User: The target is a 50S ribosomal protein L7Ae-like protein from Eubacteriaceae, possibly just one domain of it, and the binder is a nanobody.

Target sequence: MPNGSLMKIDVETFKSSPKVIGLNQTMKKMRKDEIRFVVLAEDCDAHIAETVKEACKTHQVHCIVAGTKAEIGKACEIDRPAAVIGFLDE

Starting nanobody: QVQLQESGGGLVQAGGSLRLSCATSTHSVNNYNMAWFRQAPGKEREFVAVLPRNTSITDYANSVKNRFTISRDNAKNTVYLQMNSLKPEDTAVYYCAASSAAKFNVENLGQFNWGQGTQVTVSS

Computed backbone of the complex, before any changes:
């Protein structure tokens, strides 16, 4: 089954796709019109989530809420949780 | 322009399942942001599901989350919408949509090329 209840995160896409990690880098790239879409953790701090969603609306970038910070950090192969991932325009 | 053909709509009892298909013969679906939208009588066309180009990441409208699944079969050049646990509120014309935009926004309907639609009717 390709869509198990806990497997919204595609590890190969996170691992292999150009991206920036974190609120600040994602916001910077979004202002430069370099973001394809954003992934936002389900357990992201509410203030950060609101900031990201508002920015995505302003810049007409789709925001996907999927996975926990821990799952996203693991999928990106970093040694800490990650709340915000900006996937880059190739 | 990519041309899309939906199929698989029909009449189904509440609680039932349907799978919609969206195919094209002229372009690779993997190179497009693929989405499903729906439009019930008297309502605006609304977002259902999206699969960004060249990824396996998916997103859904809250009303269909955990009941609907969008998927892509590159070998058949077809995108699917598997609809489970159907409700009368899911009754609508379902549209396949494709966008080649580098960034996409499911709220910007003008960026999409649309199929003709397939009717789904869920009876109670």
């Amino acid at each position: 089954m390709p869509n198990g209840s806990l497997m919204k995160i595609d590890v190969e896409t996170f691992k292999s796709s150009p991206k920036v990690i974190g609120l600040n880098q994602t916001m910077k790239k979004m202002r430069k019109d370099e973001i394809r879409f954003v992934v936002l953790a389900e357990d992201c701090d509410a203030h950060i989530a609101e900031t990201v969603k508002e920015a995505c609306k302003t810049h007409q970038v789709h925001c996907i809420v999927a996975g926990t910070k821990a799952e996203i950090g693991k999928a990106c192969e970093i040694d800490r949780p990650a709340a915000v991932i900006g996937f880059l325009d190739e | 322009q990519v041309q899309l053909q939906e199929s698989g709509g029909g009449l189904v009892q509440a609680g039932g399942s349907l799978r919609l298909s969206c195919a094209t013969s002229t372009h690779s679906v993997n190179n497009y942001n693929m989405a499903w939208f729906r439009q019930a009588p008297g309502k605006e066309r609304e977002f259902v599901a999206v699969l960004p180009r060249n990824t396996s990441i998916t997103d859904y409208a809250n009303s269909v989350k955990n009941r609907f699944t969008i998927s892509r079969d590159n070998a058949k050049n077809t995108v699917y919408l598997q609809m489970n646990s159907l409700k009368p509120e899911d009754t609508a014309v379902y549209y396949c949509a494709a966008s080649s935009a580098a960034k996409f926004n499911v709220e910007n309907l003008g960026q999409f090329n649309w199929g003709q639609g397939t009717q789904v009717t869920v009876s109670s």

Where do they meet?

Reply: The nanobody's CDR2 and CDR3 loops cover target strand residues, including Arg36, Phe37, His62 and Ile64, along with neighbouring helix and loop residues. Numbering is sequential along each chain, with no antibody scheme. Every structure here, and every gain, loss or lack of change, is a computational estimate rather than a measurement.

User: Each mutant is compared with the template, the best nanobody so far. What does I57H/D59Q do in CDR2?

Reply: It is predicted to be severely damaging. In the template, Ile57 rests against the target's Phe14, Phe37, Val39, Ile64 and Phe87, while Asp59 hydrogen-bonds to target His62. The mutant has no reliable binding pose. Histidine may be too polar for that greasy patch, but either mutation could be responsible.

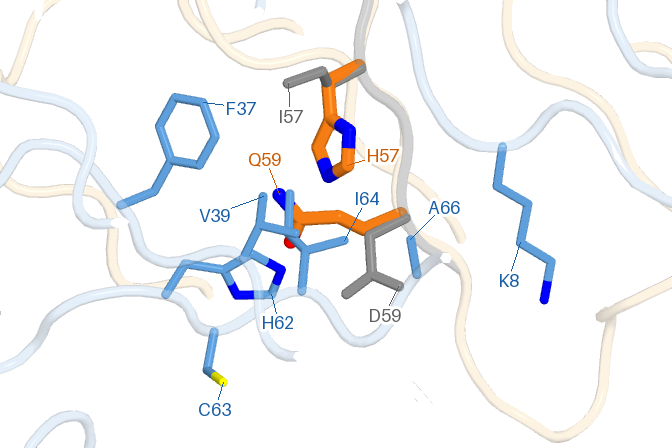
I57H/D59Q overlaid on the template's pose near Phe37, His62 and Ile64, with old side chains gray, new ones orange and target residues blue. The close-ups each come from a single predicted structure, whose polar contacts are dashed; a bond that most other predictions lack is treated as absent in the text.

User: And N105S, in CDR3?

Reply: This is predicted to be tolerated. Serine touches target Gln60 just as asparagine does, so either small polar residue seems adequate. The template keeps Asn105.

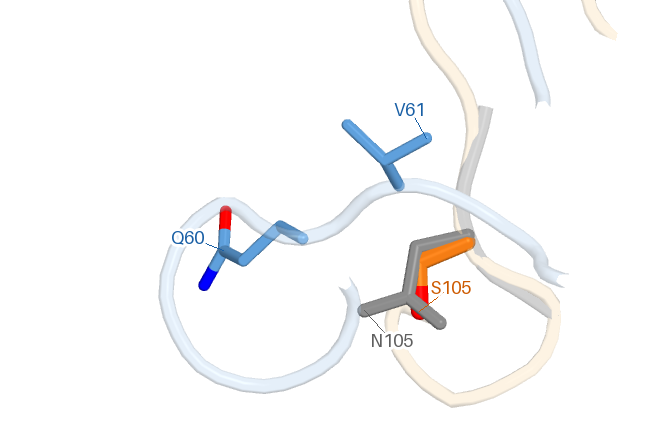
N105S beside target Gln60 and Val61.

User: What about P52Y, in CDR2?

Reply: The mutation is predicted to be damaging. Pro52 lies against target Phe37, and with tyrosine the complex cannot be modelled confidently. The large ring may crowd the interface, or the loop may need proline's rigidity.

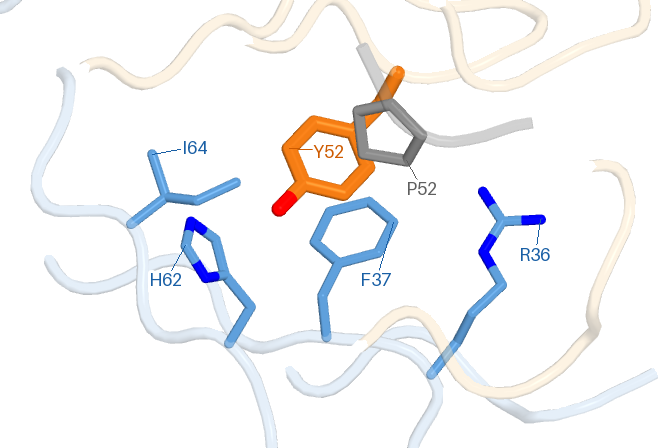
P52Y near target Arg36, Phe37, His62 and Ile64.

User: How does N105S/V106I fare?

Reply: The pair is predicted to be tolerated, leaving the template unchanged. Ser105 still meets target Gln60, and Ile106 takes valine's place against target His62. The extra carbon finds no new partner.

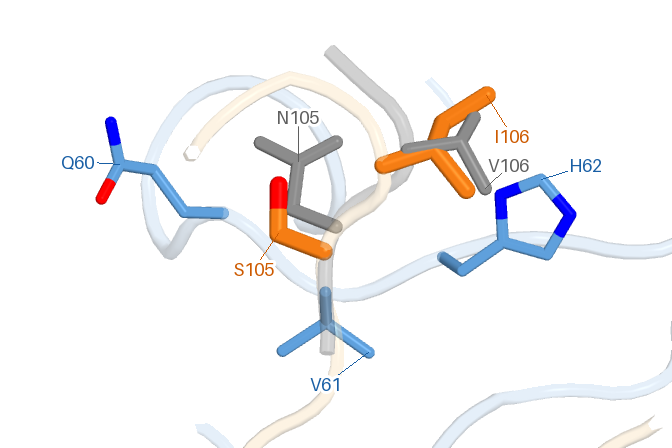
N105S/V106I alongside target Gln60, Val61 and His62.

User: What happens with F104Q, in CDR3?

Reply: Glutamine here is predicted to be damaging. Phe104 leans on the target's Phe37 and His62 and forms a backbone-to-backbone hydrogen bond with the latter. The mutant's placement is uncertain, perhaps because a polar amide covers those rings poorly.

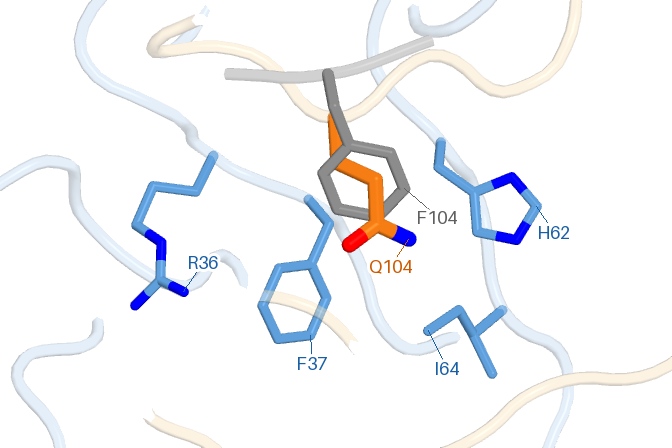
F104Q among target Arg36, Phe37, His62 and Ile64.

User: And A102G, in the same loop?

Reply: It is predicted to be advantageous and becomes the template. Alanine and glycine both only graze the target's Arg36 and Asp89, so their contacts don't explain the gain. Added backbone freedom might help the loop settle.

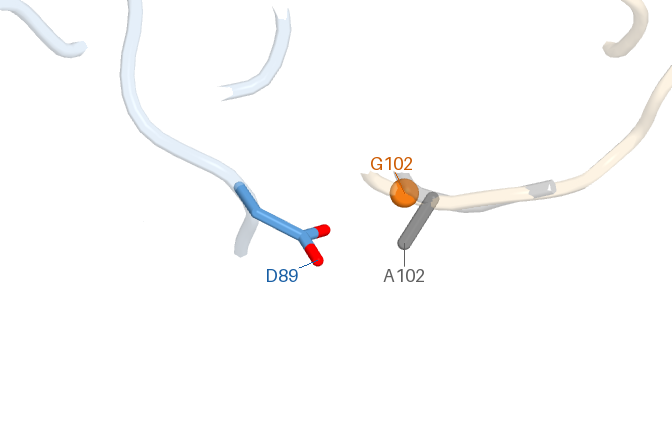
A102G near target Asp89.

User: What does D59M do?

Reply: This one is predicted to be severely damaging. Asp59 hydrogen-bonds to target His62 and touches Ile64, whereas the methionine mutant has no dependable pose. Methionine cannot reproduce that hydrogen bond, which suggests the short polar side chain matters.

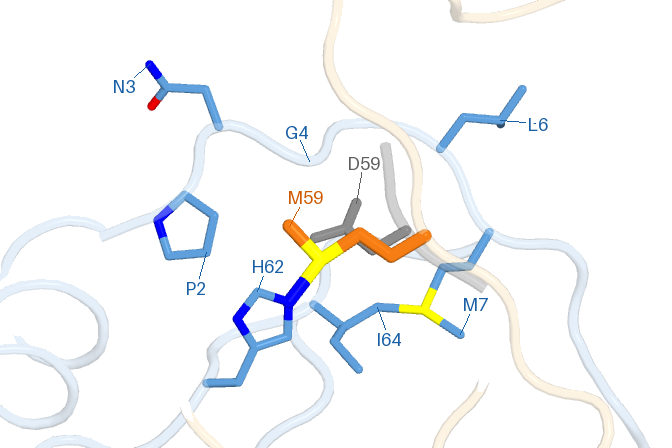
D59M near target Asn3, His62 and Ile64.

User: How about I57V?

Reply: Valine is predicted to be damaging. In the current template, Ile57 reaches the target's Thr13, Phe14, Phe37 and Phe87, but Val57 retains only Phe37. Although still hydrophobic, it appears too short to fill the patch.

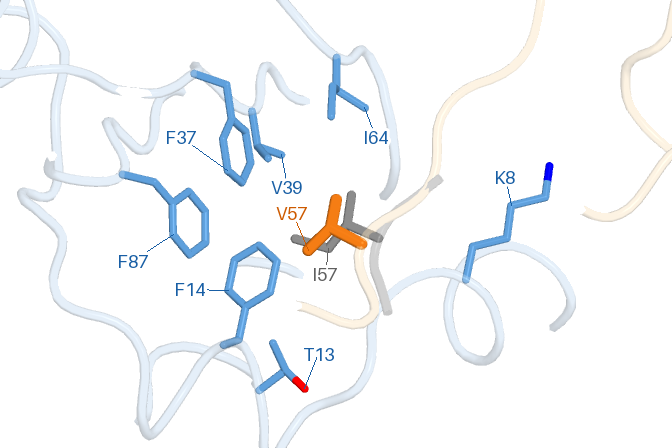
I57V facing target Thr13, Phe14, Phe37 and Phe87.

User: And F104M?

Reply: The mutation is predicted to be advantageous and joins the template. Like phenylalanine, Met104 sits against the target's Phe37 and His62, with backbone hydrogen bonds to Arg36 and His62. The nanobody's Lys103 also loses contact with target Arg36. No new contact explains the gain, but methionine stays nonpolar, unlike glutamine, and its flexibility may improve the fit.

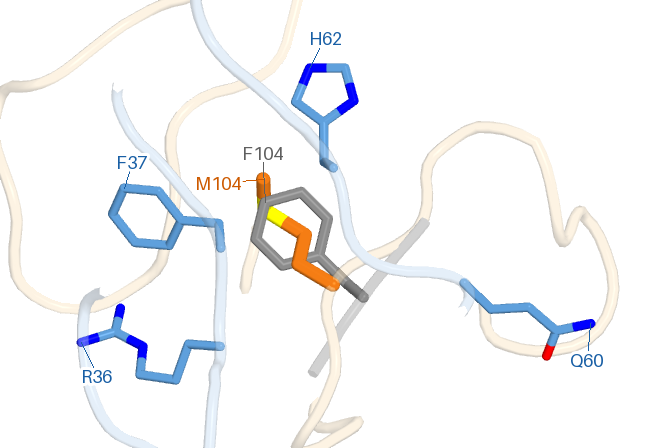
F104M beside target Arg36, Phe37 and His62.

User: What about N54D/G102K, spanning both loops?

Reply: Together they are predicted to be advantageous, and both are carried forward. Asn54 has no stable target contact, and Asp54 just brushes target Ser17. Where Gly102 only skims the surface, Lys102 hydrogen-bonds to the backbone of target Asp33 and lies against Asp89. A positive side chain plausibly suits these acidic neighbours, though the pairing prevents crediting either mutation alone.

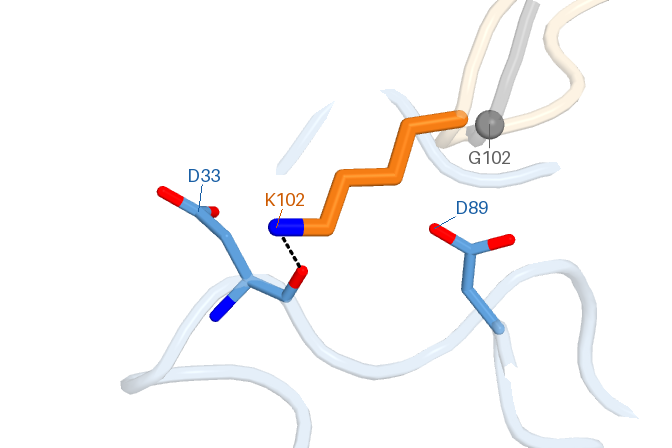
G102K with target Asp33 and Asp89.

User: How does E107W fare in CDR3?

Reply: It is predicted to be damaging. Glu107 has no lasting target contact, and tryptophan makes only a glancing one with target His62. The contacts leave the decline unexplained.

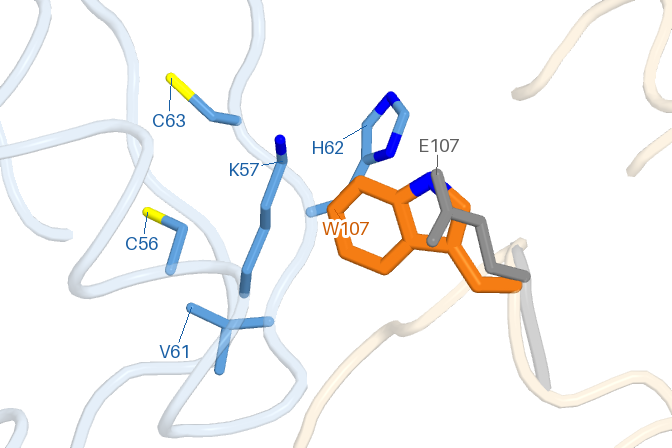
E107W near target Lys57, Val61 and His62.

User: And P52I?

Reply: Isoleucine is predicted to be severely damaging. It keeps proline's contact with target Phe37 and adds Ile64, but its neighbours suffer. The nanobody's Arg53 no longer rests on target Arg36, Thr55 leaves target Phe37, and Ser56 loses its backbone hydrogen bond to target Thr13. Proline probably holds CDR2 in shape, which also fits the tyrosine result.

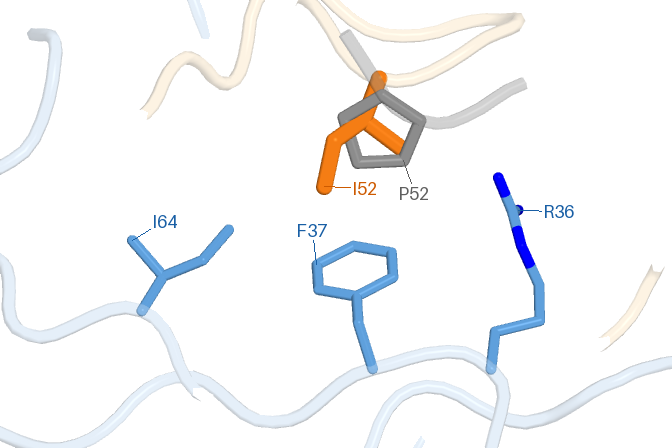
P52I next to target Arg36, Phe37 and Ile64.

User: What does T55S/K102R do?

Reply: The combination is predicted to be damaging. Arg102 preserves lysine's contacts and adds a salt bridge to target Asp89. However, Thr55 sits snugly against the target's Thr13 and Phe37, which Ser55 scarcely reaches. Losing threonine's methyl group may outweigh the salt bridge, but neither mutation is tested alone.

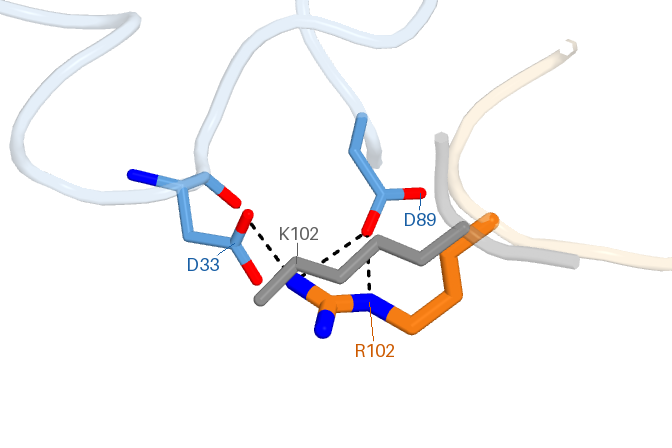
K102R with target Asp33 and Asp89.

User: And K102E?

Reply: This mutation is predicted to be damaging. Glutamate gives up lysine's hydrogen bond to the backbone of target Asp33 and brings a negative charge close to target Asp89. Repulsion between the acids is a likely cause.

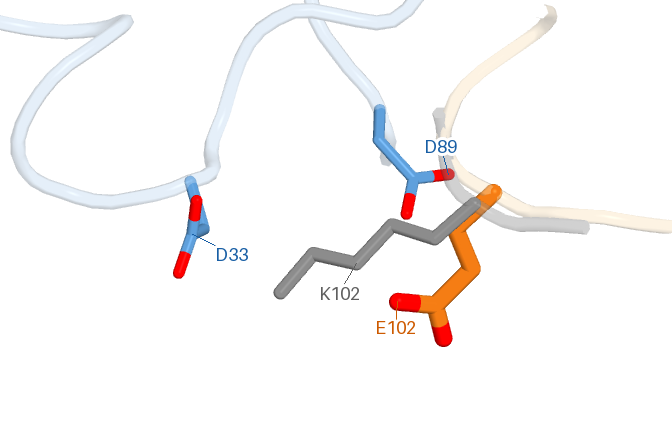
K102E near target Asp33 and Asp89.

User: What about P52I/S100R?

Reply: The mutant is predicted to be severely damaging. Neither serine nor arginine at CDR3 position 100 engages the target steadily. Ile52 again touches the target's Phe37 and Ile64, while Thr55 loses target Phe37, and Arg53 loses both its packing against target Arg36 and its salt bridge to Asp89. This resembles P52I alone, with no sign of rescue by arginine.

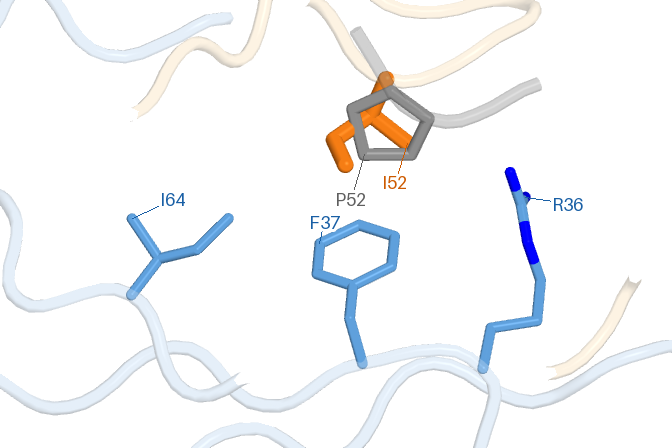
P52I beside target Arg36, Phe37 and Ile64.

User: How does S56R/K102A compare?

Reply: It is predicted to be tolerated, so the template stands. Arg56 trades serine's hydrogen bonds with target Asp10 for a salt bridge and keeps the backbone hydrogen bond to Thr13. Ala102 loses lysine's bond to target Asp33 and hardly meets the surface. A gain may offset a loss, or both mutations may matter little.

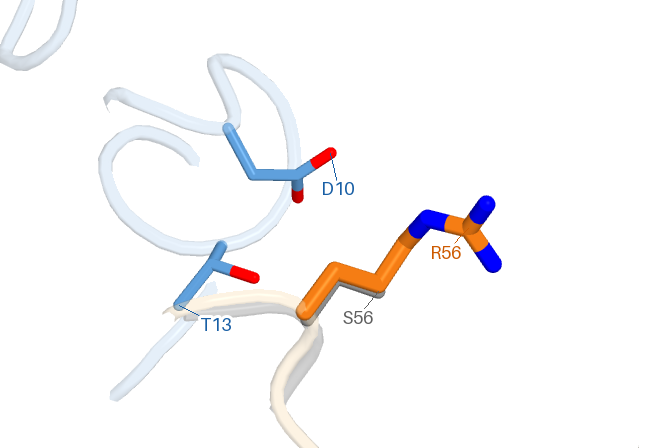
S56R with target Asp10 and Thr13.

User: And I57S?

Reply: Serine is predicted to be severely damaging. Ile57 nestles among the target's Thr13, Phe14, Phe37 and Phe87, and no convincing pose emerges with Ser57. Being small and polar, it presumably leaves the patch unfilled, more so than valine does.

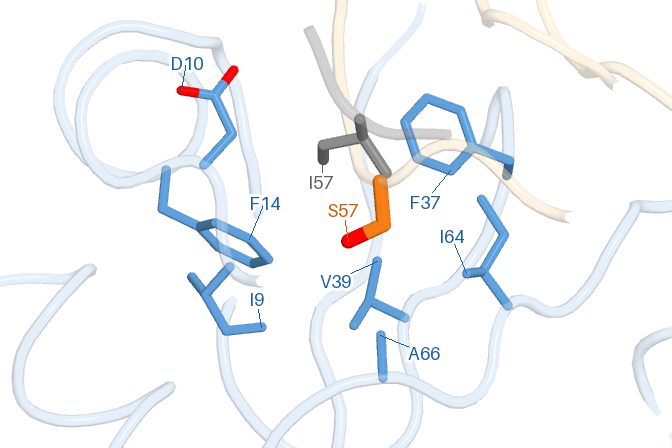
I57S overlaid on the template's pose near target Phe14, Phe37, Val39 and Ile64.

User: What happens with I57S/V106L?

Reply: This pair is also predicted to be severely damaging. The template has Ile57 in the aromatic patch and Val106 against target His62, but the mutant cannot be placed reliably. I57S alone does comparable harm, so leucine's own effect is unclear.

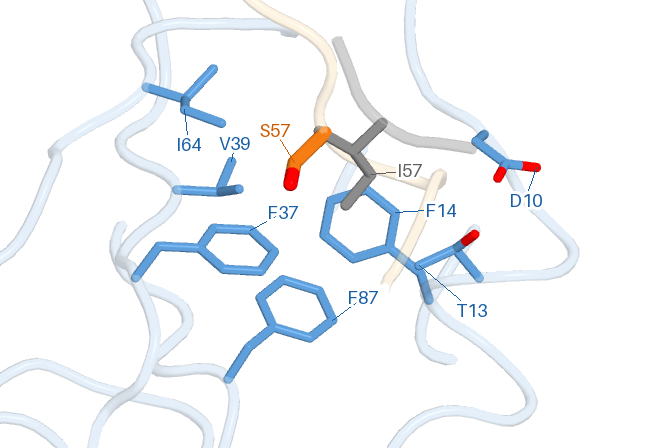
I57S overlaid on the template's pose near target Thr13, Phe14, Phe37 and Phe87.

User: Which design is best overall?

Reply: The one carrying N54D/A102K/F104M relative to the start, with position 102 passing through glycine on the way. It is predicted to be far better than the starting nanobody, and its interface is modelled with confidence.

Final nanobody: QVQLQESGGGLVQAGGSLRLSCATSTHSVNNYNMAWFRQAPGKEREFVAVLPRDTSITDYANSVKNRFTISRDNAKNTVYLQMNSLKPEDTAVYYCAASSAKKMNVENLGQFNWGQGTQVTVSS

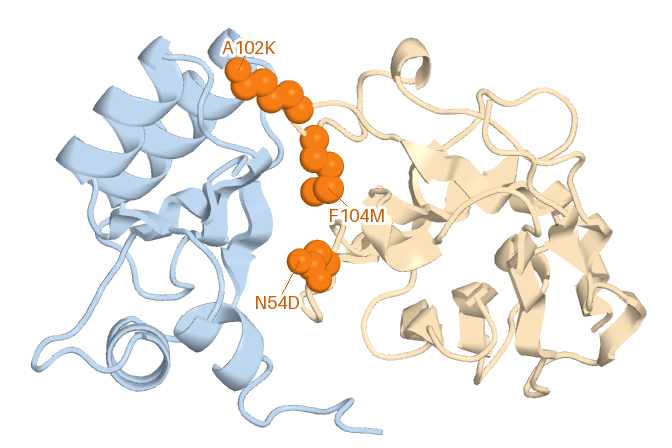
The final complex, with the target pale blue, the nanobody pale orange and side chains that differ from the start as orange spheres.

User: So what does this target want from a binder?

Reply: The predictions favor nonpolar cover around the target's Phe37, bordered by hydrogen bonds. In CDR2, that means isoleucine at 57 to fill the patch by target Phe14 and Phe87, proline at 52 apparently to shape the loop, and aspartate at 59 to bond with target His62. Keeping Thr55 against target Phe37 also looks prudent.

In CDR3, they favor a flexible hydrophobic residue at 104, with methionine ahead of phenylalanine and the backbone bonded to the target's Arg36 and His62. Lysine at 102 suits the acidic edge formed by target Asp33 and Asp89, though its separate contribution is uncertain. Positions 105 and 106 accept the conservative mutations to serine and isoleucine.

The predictions argue against a smaller or polar residue at 57, a bulkier replacement for Pro52, methionine at 59, an acid at 102, glutamine at 104 and tryptophan at 107.